# Designing a minibinder against a DUF3575 protein

The target was a DUF3575 domain-containing protein from Dinghuibacter silviterrae.

Target sequence: MDTFDSLFNGFWPRLPDRYISVYIEPLATLDPNGGSLRAGVEWAWNRRWSIYSGGGLYFDQGYMARVGLKRSFRGNGPDRYSIALDLMHNWHTRTEEDYYPKYDSSIHDETEDYSRPVHYPVEKDVSTVSLLFCWDKSFWRYFTLSLYSGVGVKFRKAVVGISQDIQDSLYHYTYGGGYIVPLEDSRGNGVMPELMAGFTVGWLFAKRERD

Starting minibinder, 94 residues: MKKKKKSIVLEFPFDFDDDEDFFDDSKEAFEDMAEMVELLSKFTKKLSIEVEVIFSEDSLNPTFKIKNKSFKIVIEIILTKSILRIIINYEEYS

Here is the predicted structure of the unmutated complex.
Amino acid sequence: MDTFDSLFNGFWPRLPDRYISVYIEPLATLDPNGGSLRAGVEWAWNRRWSIYSGGGLYFDQGYMARVGLKRSFRGNGPDRYSIALDLMHNWHTRTEEDYYPKYDSSIHDETEDYSRPVHYPVEKDVSTVSLLFCWDKSFWRYFTLSLYSGVGVKFRKAVVGISQDIQDSLYHYTYGGGYIVPLEDSRGNGVMPELMAGFTVGWLFAKRERD
Amino acid sequence: MKKKKKSIVLEFPFDFDDDEDFFDDSKEAFEDMAEMVELLSKFTKKLSIEVEVIFSEDSLNPTFKIKNKSFKIVIEIILTKSILRIIINYEEYS
Repeated sequence: MDTFDSLFNGFWPRLPDRYISVYIEPLATLDPNGGSLRAGVEWAWNRRWSIYSGGGLYFDQGYMARVGLKRSFRGNGPDRYSIALDLMHNWHTRTEEDYYPKYDSSIHDETEDYSRPVHYPVEKDVSTVSLLFCWDKSFWRYFTLSLYSGVGVKFRKAVVGISQDIQDSLYHYTYGGGYIVPLEDSRGNGVMPELMAGFTVGWLFAKRERD
Repeated sequence: MKKKKKSIVLEFPFDFDDDEDFFDDSKEAFEDMAEMVELLSKFTKKLSIEVEVIFSEDSLNPTFKIKNKSFKIVIEIILTKSILRIIINYEEYS
């Protein structure tokens, strides 16, 4: 029993109070609003505070940048919990695909080709300010896992690369399924709330304390 | 036409540490974060965004109010030994 308990304790060791983590965000590659490769660095300089910064490259076109300040808390356990103030900005152009003409059963018949695709760019500048709850762990001594969720305010500017008349004649699907982060109409300007969740996986670099 | 209102409740069941130090430290964390948000609010006033943080007397769970001329968002965060609850109330003005 002691050997078995020792093995399980070794899998989830105590996350040090001071560390650097170089991490990636795996779910960012599967974002239906535009997949990206995201990586970053977190620096925890004591048991209370850490700062992180990250960036990403969109598969379509564009990039994002992110910076956050964590205020952390913990008891005697191995994990570190945090509240983070997170600032993010996206410079992203996505090619949308919609279908033309818009189907209307009152004016279309079965011989018309109403499924012709139209590709067009949407240029987006999006700033997001968020409050995140973070659950930070170390595993296998050399890695970090951070689970996060929270809420934010998104400020979005979008420029659509086709005329409004063409947009009005297209069928535009604005819904995706199954995500814990709400999808939105990618063509709209505005200010809206945002819910977010995700995780990071990283390499842990820490100085071990004697005793 | 009336303004739109939306309310969202998120609950995350966690088994938080029952250590008294844990909850004392979490209290300090929420207070420190509230101070950071209040500092940010001074800069956001120049962007016509007002941010306010309120703590209840009986618990140290913060309420964040974020507003401008177009909207108001109220975020209530409730942390207990077994649950994290986030309540979001969104109002849109025209």

The site lay mostly on the target's β-strands. Its Arg47, Arg48 and Arg71 formed a basic patch near Phe73, while Ile83, Leu85, Leu131, Phe133, Val151 and Leu195 offered a broad hydrophobic surface. The binder met it with a helix and several strands.

All structures and outcomes here were computed, and none came from an experiment. Each mutant was made from the best design so far, called the incumbent, which was initially the starting design. Mutations always refer to the binder.

## 1. F16L, A29S, L84Y

In the binder, Ala29 on the helix lay against target Arg71 and Phe73, Leu84 on a strand met target Phe133, and Phe16 in a loop had no steady contact. The mutant scored far below the incumbent. It could not be placed reliably, leaving the cause open.

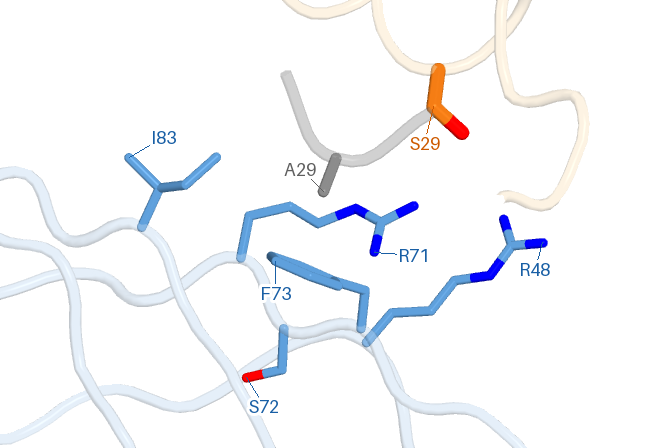
A29S overlaid on the incumbent's pose, with the old side chain gray, the new one orange, and target residues including Arg71 and Phe73 blue. Dashes in these pictures mark polar contacts in a single prediction; the text counts only contacts that most of the models share.

## 2. E28T, Y90A

The helix's Glu28 formed salt bridges with target Arg48 and Arg71, and the last strand's Tyr90 rested on target Pro193. Predicted binding was far weaker. No dependable pose emerged, but losing either the charge or the ring could have been costly.

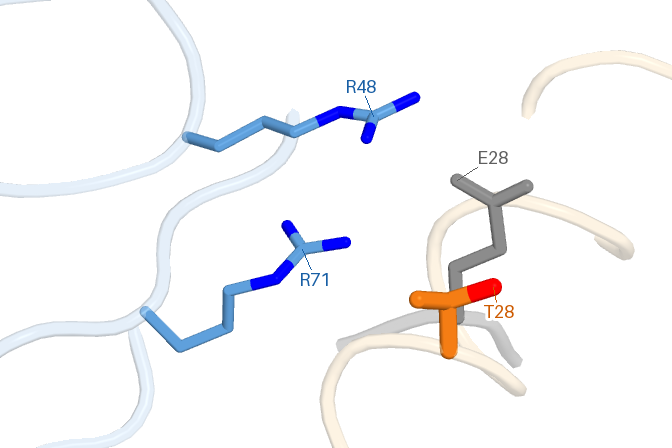
E28T beside target Arg48 and Arg71.

## 3. F16Y, A29E, I73E

Binder Phe16 and Ala29 changed alongside Ile73, a strand residue that grazed target Val153 and Pro193. By the model, this mutant was far less likely to bind. Its placement was uncertain; carboxylates may have been poorly tolerated against nonpolar surface.

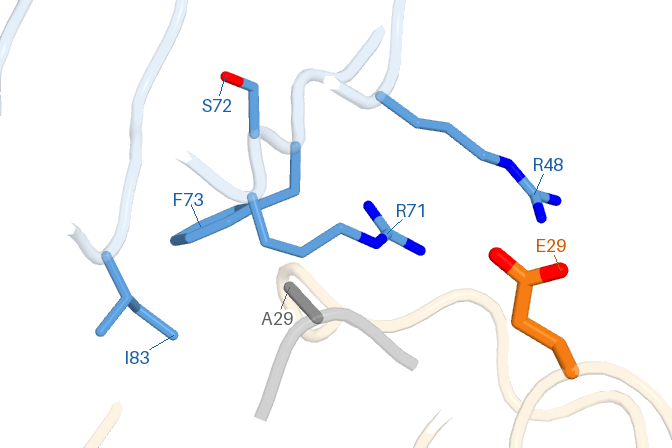
A29E on the incumbent's pose, near target Arg71, Phe73 and Ile83.

## 4. D25E, A29K

Binder Asp25, a helical turn from Ala29, paired with target Arg47 and Arg71 and touched Phe73. The mutant scored far lower, with no trustworthy pose. Glutamate preserved the charge, whereas lysine added bulk and a positive charge that target Arg71 might have repelled.

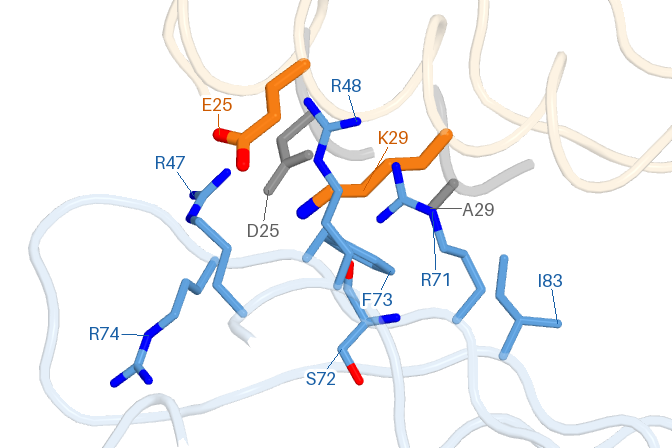
A29K and D25E on the incumbent's pose, with target Arg47, Arg71 and Phe73.

## 5. L40Y, F64L

The helix's Leu40 contacted target Leu85, and the third strand's Phe64 contacted target Leu131. This pair was predicted to bind much more weakly. The geometry was unresolved, though enlarging one side chain and shrinking the other may have spoiled the hydrophobic fit.

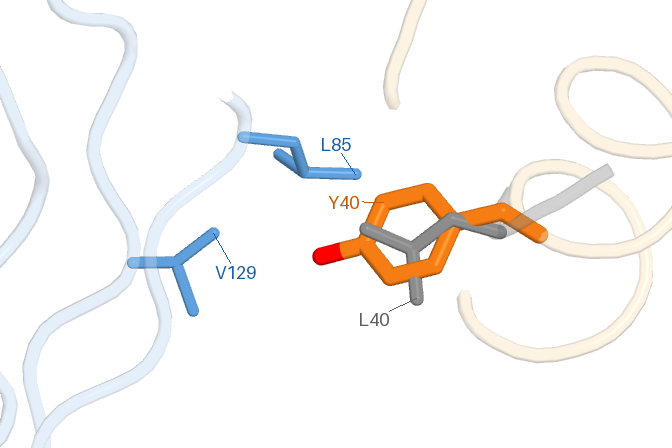
L40Y on the incumbent's pose, by target Leu85 and Val129.

## 6. F12L, F22V, A29V

The helix's Phe22 lay across target Phe73, Arg74, Gly75 and Tyr81, while the first strand's Phe12 only brushed target Ser149. Mutating both with Ala29 put the design far below the incumbent. No reliable complex was predicted. Valine plausibly covered too little at position 22 or crowded position 29, and its β-branching generally suits helices poorly.

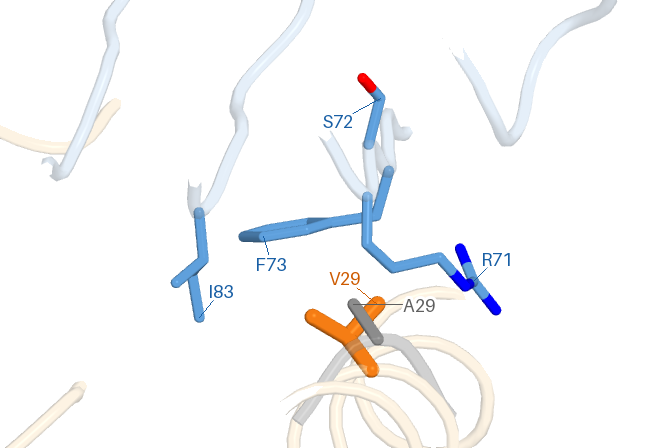
A29V with target Arg71, Phe73 and Ile83.

## 7. I8V, F14I, F55L

The first strand's Ile8 touched target Leu195; binder Phe14, in a loop, and Phe55, on the second strand, had no lasting contacts. Binding became far less likely, by the model, and the pose was uncertain. The contacts explained little, although smaller side chains might have loosened the binder's own core.

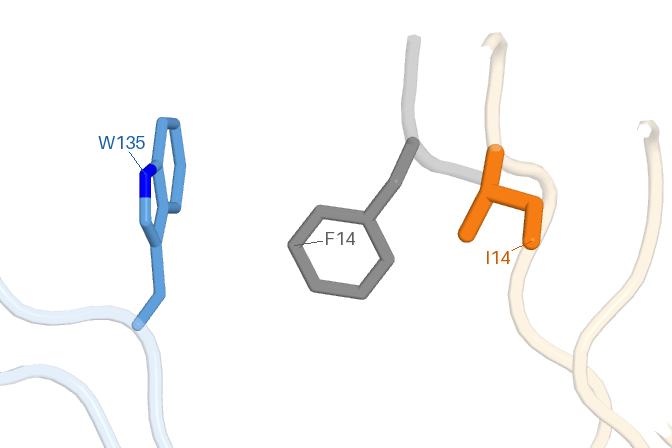
F14I near target Trp135.

## 8. F12N, F16V, A29E

Of these binder positions, only Ala29 sat firmly against the target, at Arg71 and Phe73. The mutant scored below the incumbent and lacked a convincing pose. The drop was smaller than for mutant 3, which shared A29E, suggesting that the accompanying mutations mattered.

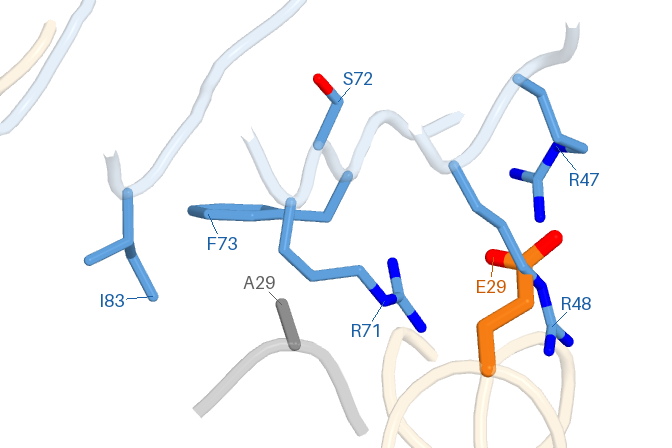
A29E on the incumbent's pose, among target Arg47, Arg48, Arg71 and Phe73.

## 9. S26G, L40W, Y90K

Binder Ser26, Leu40 and Tyr90 touched target Phe73, Leu85 and Pro193, respectively. Much weaker binding was predicted, without a settled arrangement. Glycine could have destabilized the helix, tryptophan could have been too large, or lysine could have replaced the ring poorly.

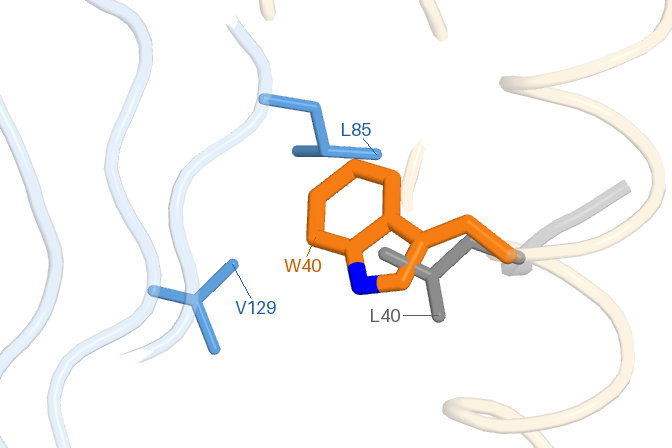
L40W on the incumbent's pose, by target Leu85 and Val129.

## 10. F14Y, A29S, I75M

Binder Phe14 had no steady partner, Ala29 faced target Arg71 and Phe73, and the fourth strand's Ile75 met target Val151. The result scored far below the incumbent. Its contacts were unresolved. Every mutant altering Ala29 had now lost, hinting at a tight space, though none changed it alone.

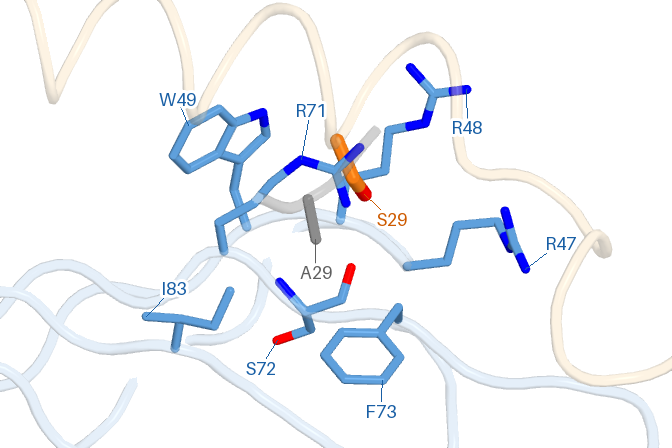
A29S on the incumbent's pose, with target Trp49, Arg71 and Phe73.

## 11. I75K, I88R

These binder isoleucines, on the fourth and fifth strands, both leaned on target Val151. The model made this mutant far less likely to bind and could not position it securely. Burying charges against valine was probably unfavorable.

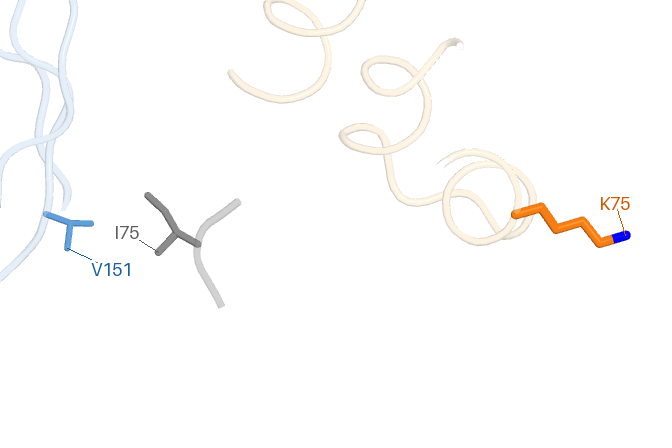
I75K on the incumbent's pose, opposite target Val151.

## 12. F16Y, D32N, I86T

The helix's Asp32 touched target Trp49 and formed a salt bridge with Arg71; binder Phe16 and Ile86 had no regular partners. The mutant was predicted to bind more weakly. With no clear pose, loss of the salt bridge was only a possible explanation.

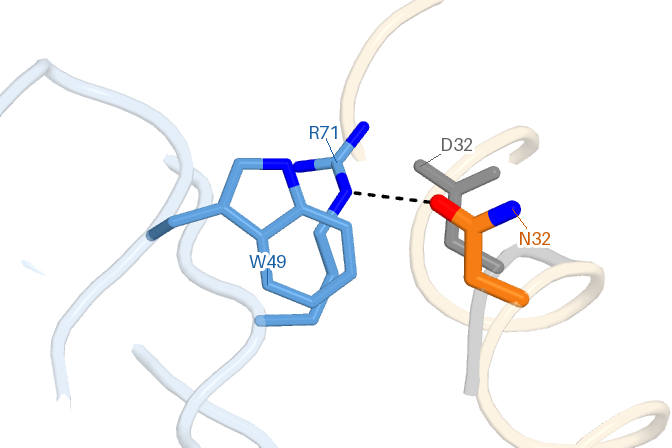
D32N beside target Trp49 and Arg71.

## 13. L10F, I88K, Y90I

On the binder's strands, Leu10 had no steady contact, while Ile88 and Tyr90 met target Val151 and Pro193. This combination scored far lower. Its placement was doubtful, but as in mutant 11, a charge at position 88 may have suited the nonpolar surface badly.

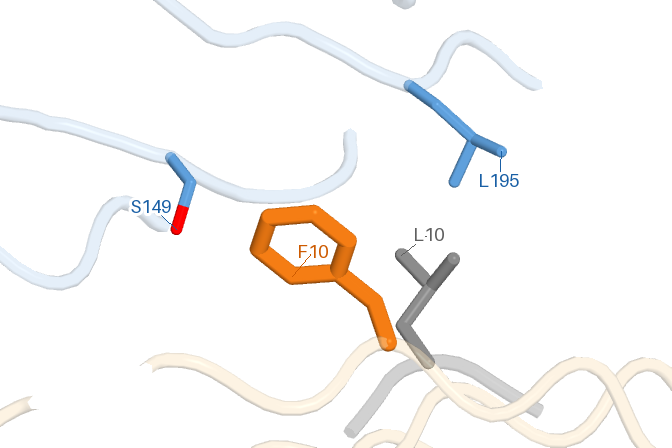
L10F on the incumbent's pose, near target Ser149 and Leu195.

## 14. L10D, F22W, I75Y

Binder Leu10 lacked a partner, Phe22 covered the area around target Phe73, and binder Ile75 met target Val151. Predicted binding weakened greatly, and no pose was dependable. Larger rings may have crowded the interface, or aspartate may have disturbed the first strand.

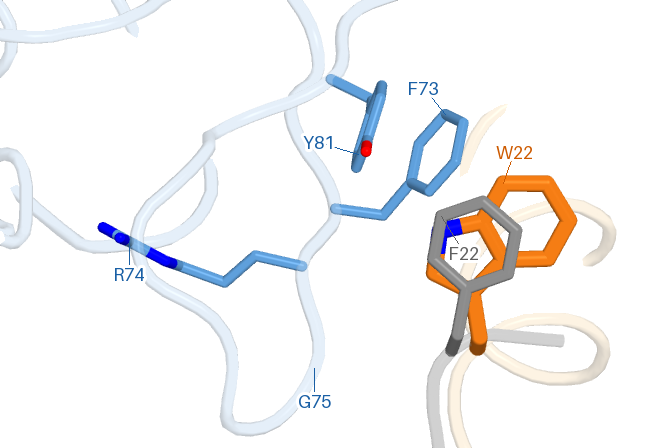
F22W with target Phe73, Arg74, Gly75 and Tyr81.

## 15. F12I, D32E

Binder Phe12 skimmed target Ser149, and binder Asp32 engaged target Trp49 and Arg71. The mutant was less likely to bind, by the model. Its contacts could not be established. Together with D32N, it suggested that both charge and length mattered, although neither mutation was isolated.

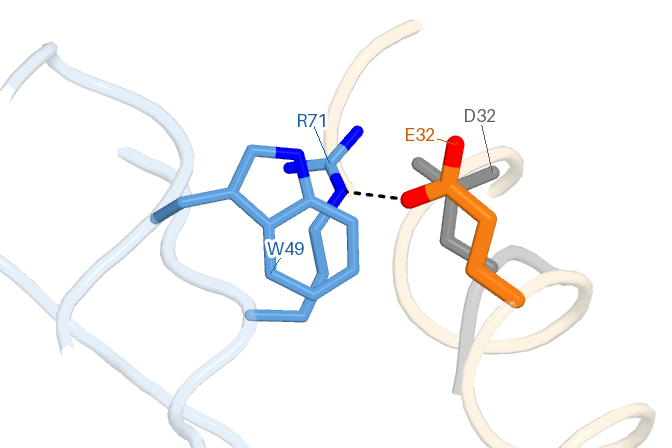
D32E beside target Trp49 and Arg71.

## 16. I8L, S26A, N68K

Binder Ile8 and Ser26 touched target Leu195 and Phe73, respectively, while the third strand's Asn68 had no steady contact. This mutant scored above the incumbent and replaced it, carrying all three mutations forward.

Leu8 and Ala26 kept the old partners, and Lys68 reached target Val191. Alanine favors helices and plausibly suited the aromatic ring better than a hydroxyl did, while lysine's hydrocarbon stem could lie against valine. The credit could not be divided among them.

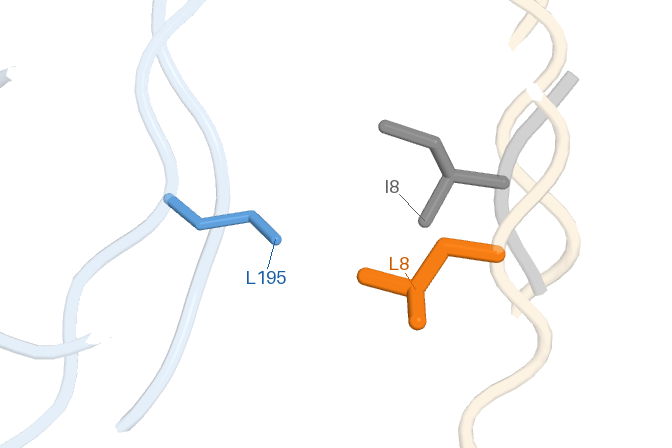
I8L against target Leu195.

## 17. F16I, A26I, M33F

In the new incumbent, Phe16 and Ala26 both touched target Phe73, and the helix's Met33 spanned target Arg71, Ile83, Ala84, Leu85 and Leu131. The mutant was predicted to bind far more weakly. No reliable pose resulted; extra bulk at 26 or 33 may have held the helix off the target.

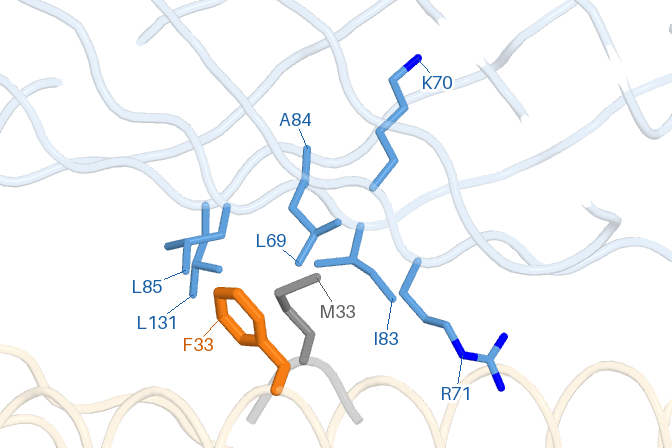
M33F on the incumbent's pose, among target Arg71, Ile83, Leu85 and Leu131.

## 18. F14Y, M33A

The incumbent's Phe14 lay against target Phe73, Tyr81 and Phe133, and its Met33 covered the patch around target Ile83. The mutant scored far above the incumbent, and both mutations were kept.

Tyr14 only grazed target Tyr81, and Ala33 retained just target Ile83. Elsewhere, binder Lys6 gained target Leu195, and binder Leu10 gained target Phe133 and Ser149. Binder Ile66 and Leu84 lost target Val153 and Phe133, respectively. A smaller residue at 33 may have let the binder settle differently, but its effect was not separated from that of F14Y.

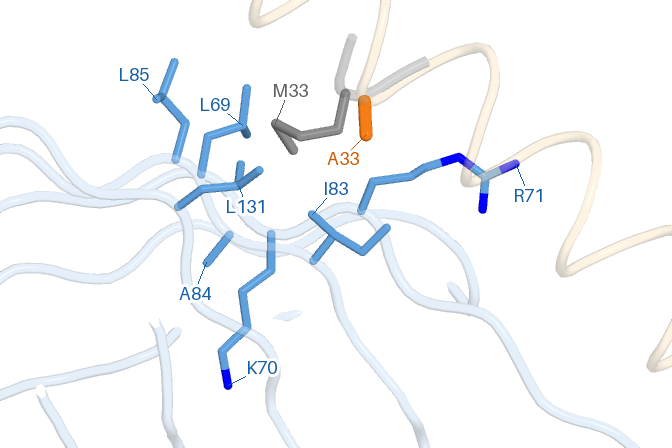
M33A among target Arg71, Ile83, Leu85 and Leu131.

## The resulting design and the target's preferences

Mutant 18 was the best overall. Carrying I8L, F14Y, S26A, M33A and N68K, it scored far above the start, with a confidently predicted interface.

Final sequence: MKKKKKSLVLEFPYDFDDDEDFFDDAKEAFEDAAEMVELLSKFTKKLSIEVEVIFSEDSLNPTFKIKKKSFKIVIEIILTKSILRIIINYEEYS

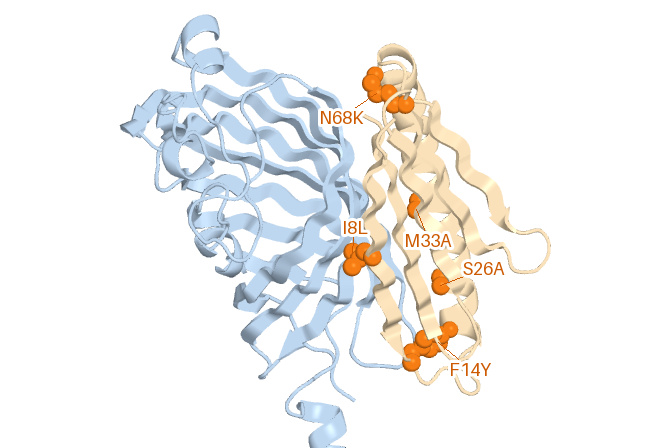
The final complex, with the target pale blue, the binder pale orange, and side chains differing from the start as orange spheres.

The predictions favored a helix with acidic Asp25, Glu28 and Asp32 facing the target's arginines. They also favored aromatic binder Phe22 and Phe30 around target Phe73, and small alanines at 26, 29 and 33, where the helix met target Phe73 and Ile83.

Beyond these, the favored surface was largely hydrophobic. Binder Met36 and Leu40 covered target Leu85, and binder Phe64 met target Leu131. The binder's Leu8, Leu10, Phe71, Ile73, Ile75, Ile88 and Tyr90 spread over target Phe133, Val151, Pro193 and Leu195.

The predictions disfavored mutants with charges at binder positions 73, 75 or 88, larger residues at 26, 29 or 40, a ring at 33, or altered acidic residues on the helix. Because every mutant combined mutations, each of these preferences remained an inference.